Engineer: A histidine stands out among the asparagines and acidic side chains of this site on a YCII-related domain-containing protein from Bacteroidota.

The target is MFIIDLIYKVSAEEVDTFLEAHKKYLQENYDNGNFNVSGRKNPRIGGIILAKGNNRELIDHLISSDPFKINNIAAYQVTEFIPTKFAKEFSFFIS

The starting minibinder is DEIERLARIIREILRRASELSEAQRSTAEATVTFMEEKSDSLSESEREFLEEVARRIIARLAPKAKGVEPLLRQ

A model of the two together, with the target as the first chain:
Amino acid sequence: MFIIDLIYKVSAEEVDTFLEAHKKYLQENYDNGNFNVSGRKNPRIGGIILAKGNNRELIDHLISSDPFKINNIAAYQVTEFIPTKFAKEFSFFIS
Amino acid sequence: DEIERLARIIREILRRASELSEAQRSTAEATVTFMEEKSDSLSESEREFLEEVARRIIARLAPKAKGVEPLLRQ
């Protein structure tokens, strides 16, 4: 699994300009099984995407199609982790 | 090769579909490009995950691409 950490490089106003396009990108990736959950950071300095899979290059390809990447809205940091313990209900998202 | 078969189907959907959203087209294009460039270097588990993603893309987008259904059976 991957943590995709977004850090905004621009004002909240400019983030909001691309937010609907970013949400559609997120929804597409929920529907195709790449992403489990995403949310904004508190405070609102960026966001986090929790992604499935085990191939970093695929994650980088998926990031390249994010409107926030295309329009230089955010910087991206990707961390892979191996889920070894999880709540029973979360098992749908692990495999 | 199943990845090659799925990639060909996705390419045909992208060619035939007239009403894909930008998000649908961009994500499918990124996925199929990765499939074409990296399929030979994937582990079995990486391949299985990518095949599942590809099948979900096809299932959701194929109805928007007339005449693709016969290709799904090849």

Analyst: That is target H61, which the binder meets with its second helix. Every structure and binding change here is a computed prediction, unconfirmed by measurement.

Engineer: Evaluate binder edits T27→A, F34→G and E37→K together: better, worse or equivalent?

Analyst: Predicted far worse. In the parent, T27 rests against target E28, F34 covers target N55, E57, L58 and H61, and E37 grazes H61. The candidate has no reliable placement. Losing the ring could be costly, but no edit is isolated.

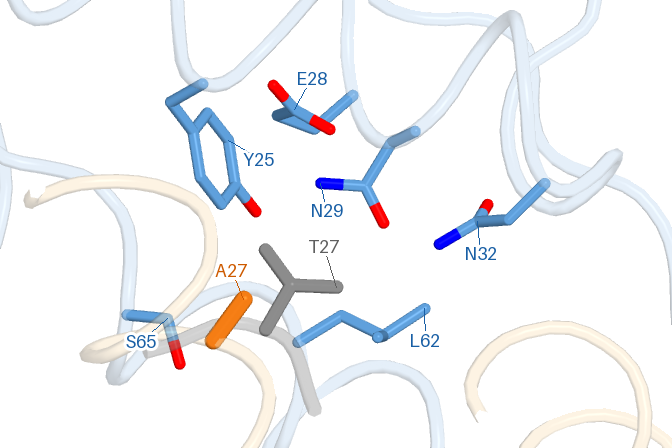
T27→A near target E28, N29 and N32, with the old side chain gray, the new one orange and target residues blue. Here and below, any dashes link polar atoms that lie close in one sampled model; a bond that most other predictions lack is treated as absent in the text.

Engineer: Should I prioritize I57→V?

Analyst: No, predicted binding falls. I57 only brushes target N32, and the shorter valine leaves the binding position uncertain. So light a contact hardly explains the loss.

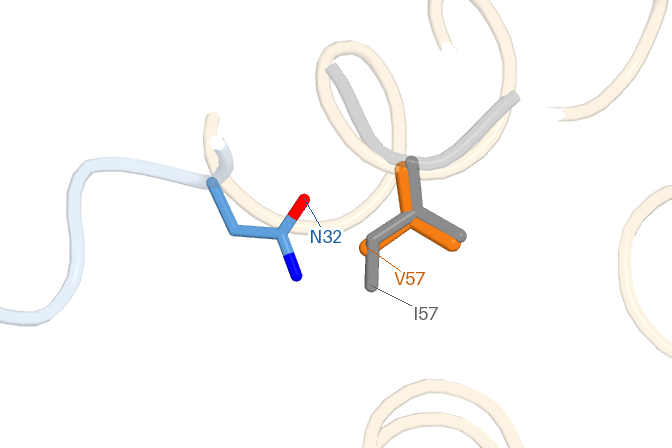
I57→V beside target N32.

Engineer: Is T27→Y better, worse or the same as the parent?

Analyst: Far worse, by prediction. Threonine fits against target E28, while tyrosine yields no dependable complex. Its ring may be too large there.

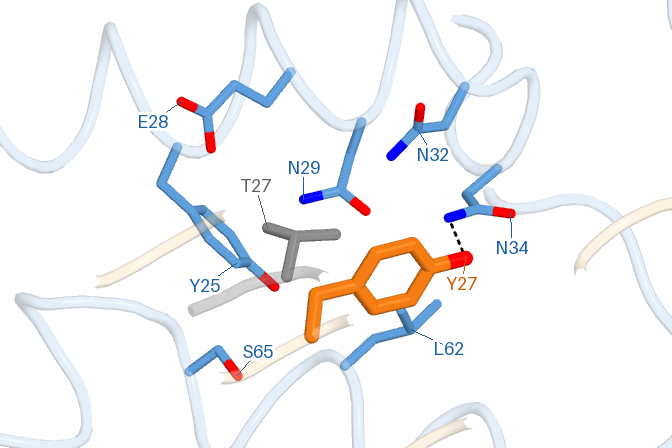
T27→Y among target Y25, E28, N29 and N32.

Engineer: How do you rate A23→L?

Analyst: A worse binder in the model. A23 lies against target K24, and with leucine the docking is unresolved. Perhaps the helices approach too closely for a bigger side chain.

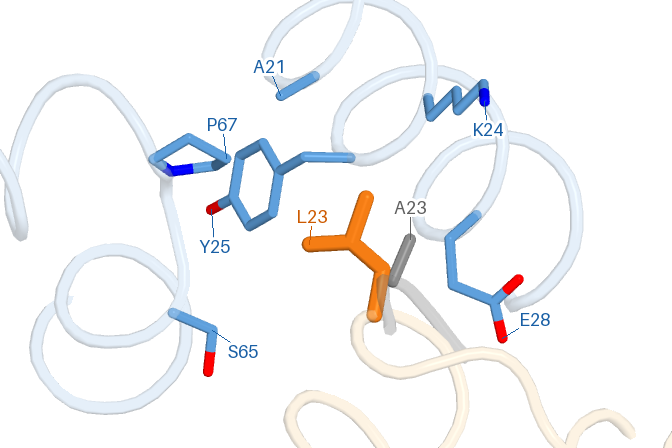
A23→L near target K24, Y25 and E28.

Engineer: Is F34→Y worth making?

Analyst: No, binding is expected to fall. The parent's ring lies across target L58 and H61, and the candidate has no trustworthy pose. The added hydroxyl may lack room or a partner.

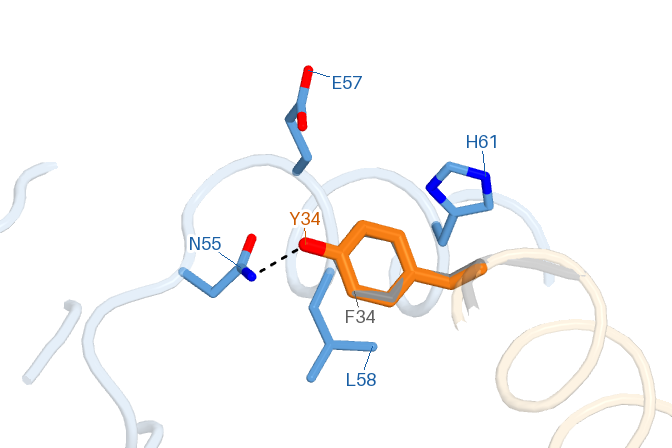
F34→Y with target N55, E57, L58 and H61.

Engineer: How does R60→H compare with the parent?

Analyst: It is predicted worse. R60 forms salt bridges with target E28 and D31. Histidine, shorter and mostly neutral, probably cannot replace them, though its placement is uncertain.

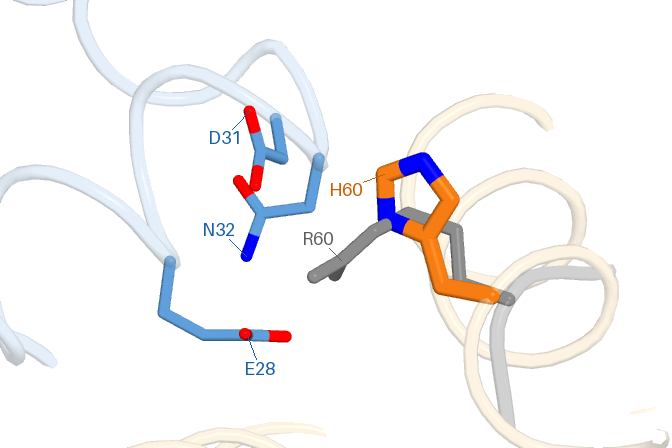
R60→H facing target E28, D31 and N32.

Engineer: Evaluate Q24→K, V53→N and R60→V together.

Analyst: Computed to be far worse, with no settled pose. In the parent, Q24 contacts target E28, and V53 contacts target N32 and N34. Valine at 60 cannot form salt bridges, but any of these edits could contribute.

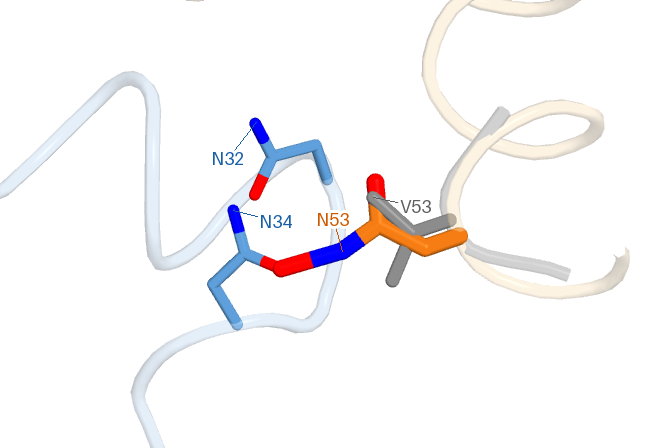
V53→N beside target N32 and N34.

Engineer: Should R56→Y get priority?

Analyst: No, predicted binding drops sharply. R56 lies along target N32 and G33, where a helix ends. A rigid ring may follow that surface poorly, though no reliable complex emerges to show it.

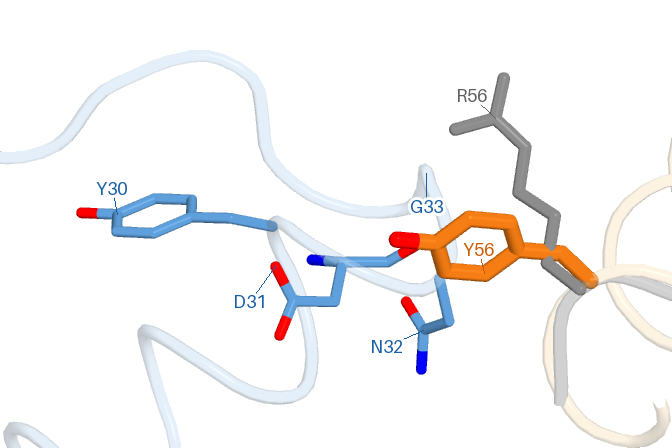
R56→Y, laid onto the parent's pose, near target D31, N32 and G33.

Engineer: Is A30→Y with F34→N and R56→L better, worse or the same?

Analyst: Far worse in the prediction, with the docking undetermined. A30 just reaches target H61 and S65, so tyrosine might crowd them. The F34 ring and R56 charge also go, so the cause stays open.

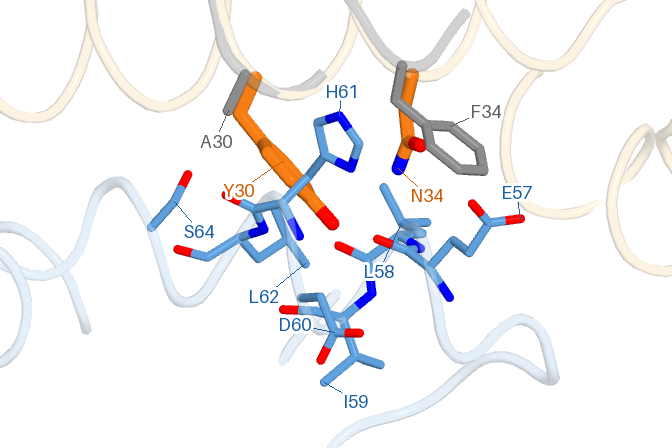
A30→Y and F34→N, laid onto the parent's pose, near target E57, L58 and H61.

Engineer: What is your assessment of T27→N?

Analyst: A better binder, as modelled. Asparagine keeps the contact with target E28 and adds hydrogen bonds to target N29 and N32. The binder's A30 backbone also gains one to target H61. A compact amide, both donor and acceptor, seems to suit these polar neighbors. This candidate becomes the parent.

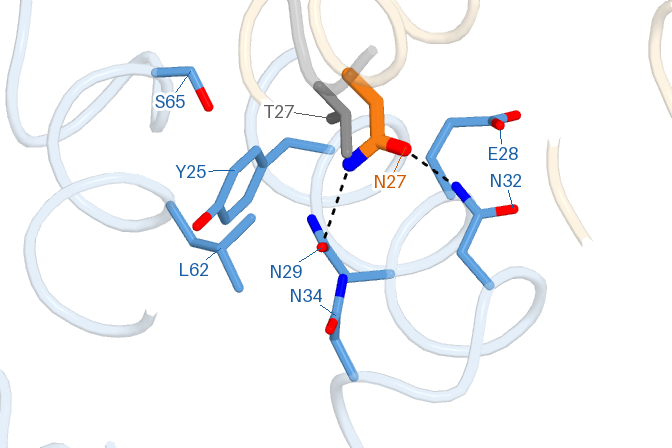
T27→N among target E28, N29 and N32.

Engineer: Should I prioritize F49→Y?

Analyst: No particular reason; predicted binding is about unchanged. The ring stays against target K52, G53 and L58, while tyrosine adds hydrogen bonds to target N34 and the G33 backbone. These may only repay the cost of taking a hydroxyl out of water. The parent stays.

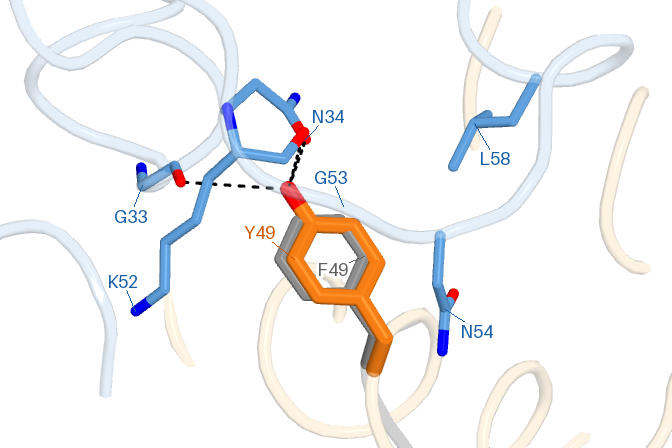
F49→Y with target G33, N34, K52 and L58.

Engineer: How do K38→Q, F49→W and I57→Q together compare?

Analyst: Predicted worse. Q38 still touches target E57 but loses the salt bridge. W49 keeps target K52 and G53 but leaves L58, and Q57 only skims target N32, where isoleucine sat snugly. The binder's A30 hydrogen bond also disappears. The blame cannot be divided.

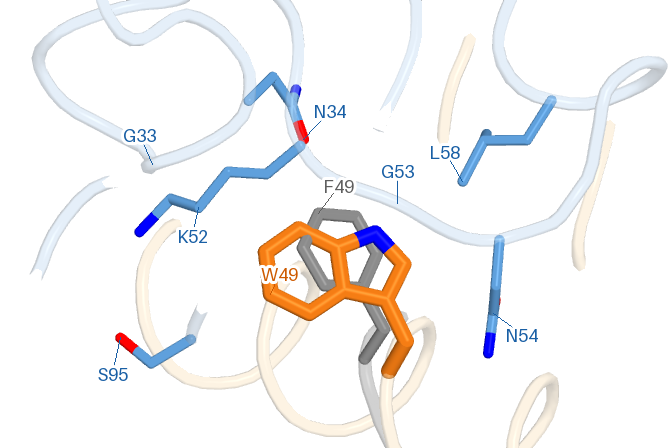
F49→W near target K52, G53 and L58.

Engineer: Evaluate S39→A, F49→Y and R60→K together.

Analyst: A better binder by prediction. Position 39 has no lasting target contact either way. Y49 keeps the ring's contacts and hydrogen bonds to target N34 and the K52 backbone. K60 retains the salt bridges to target E28 and D31, giving up arginine's hydrogen bond to N32. F49→Y alone was neutral, and no single edit can take the credit. All three carry forward.

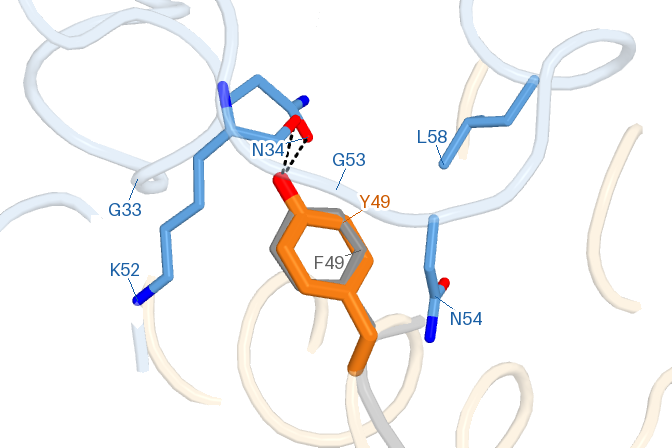
F49→Y beside target N34, K52, G53 and L58.

Engineer: Does T31→I deserve priority?

Analyst: Yes, predicted binding rises. Threonine has no steady contact, whereas isoleucine lightly reaches target N34, L58 and L62. Nonpolar bulk plausibly suits those leucines, although such faint contact is only a partial explanation. This is the new parent.

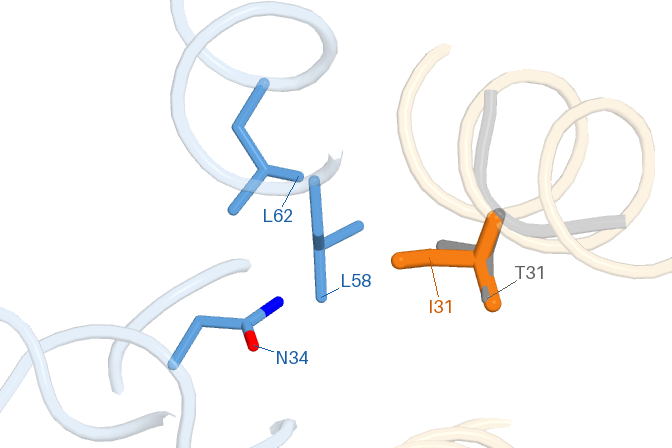
T31→I near target N34, L58 and L62.

Engineer: Is V53→M with K60→R and P70→K better, worse or the same?

Analyst: Far worse, as computed. M53 trades target N32 for L58, binder Y49 loses its bond to the target K52 backbone, and binder R56 sits near that lysine's like charge. R60 keeps the salt bridges and regains its bond to target N32, while position 70 stays out of steady contact.

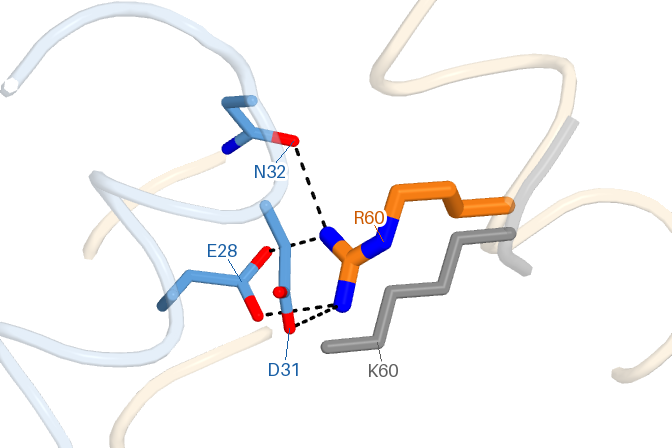
K60→R facing target E28, D31 and N32.

Engineer: And your verdict on V53→M alone?

Analyst: Predicted far worse, so this edit suffices for a large loss. Methionine touches target N32 and N34 as valine does, yet binder Y49 again loses its bond to the target K52 backbone. The longer side chain may disturb the neighboring ring.

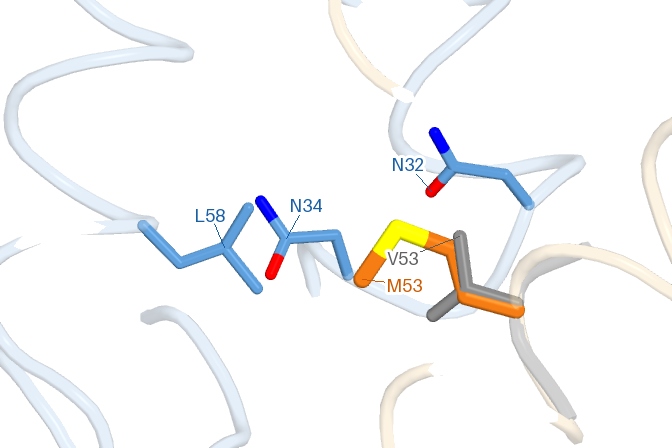
V53→M with target N32, N34 and L58.

Engineer: Which design is best overall?

Analyst: The one carrying T27→N, T31→I, S39→A, F49→Y and R60→K. It is predicted to bind far better than the start, with a confidently modelled interface.

Its sequence is DEIERLARIIREILRRASELSEAQRSNAEAIVTFMEEKADSLSESEREYLEEVARRIIAKLAPKAKGVEPLLRQ

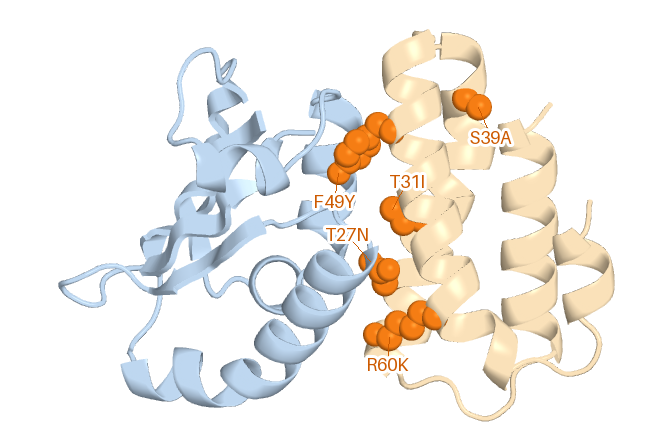
The final complex, with the target pale blue, the binder pale orange and changed side chains as orange spheres.

Engineer: What does this target want from a binder?

Analyst: On the binder's second helix, the predictions favor a small residue at 23, asparagine at 27 for target N29 and N32, isoleucine at 31 toward the target's leucines, and phenylalanine at 34 over target L58 and H61. On the third, they favor phenylalanine or tyrosine at 49, compact valine at 53, arginine at 56 and isoleucine at 57. The best design also keeps positive charges at 38 and 60, facing target E57 and the E28 and D31 pair, while binder S45 and E46 hydrogen bond to target N54 and N55.

The predictions disfavor leucine at 23, tyrosine at 27, 34 or 56, methionine at 53, valine at 57 and histidine at 60.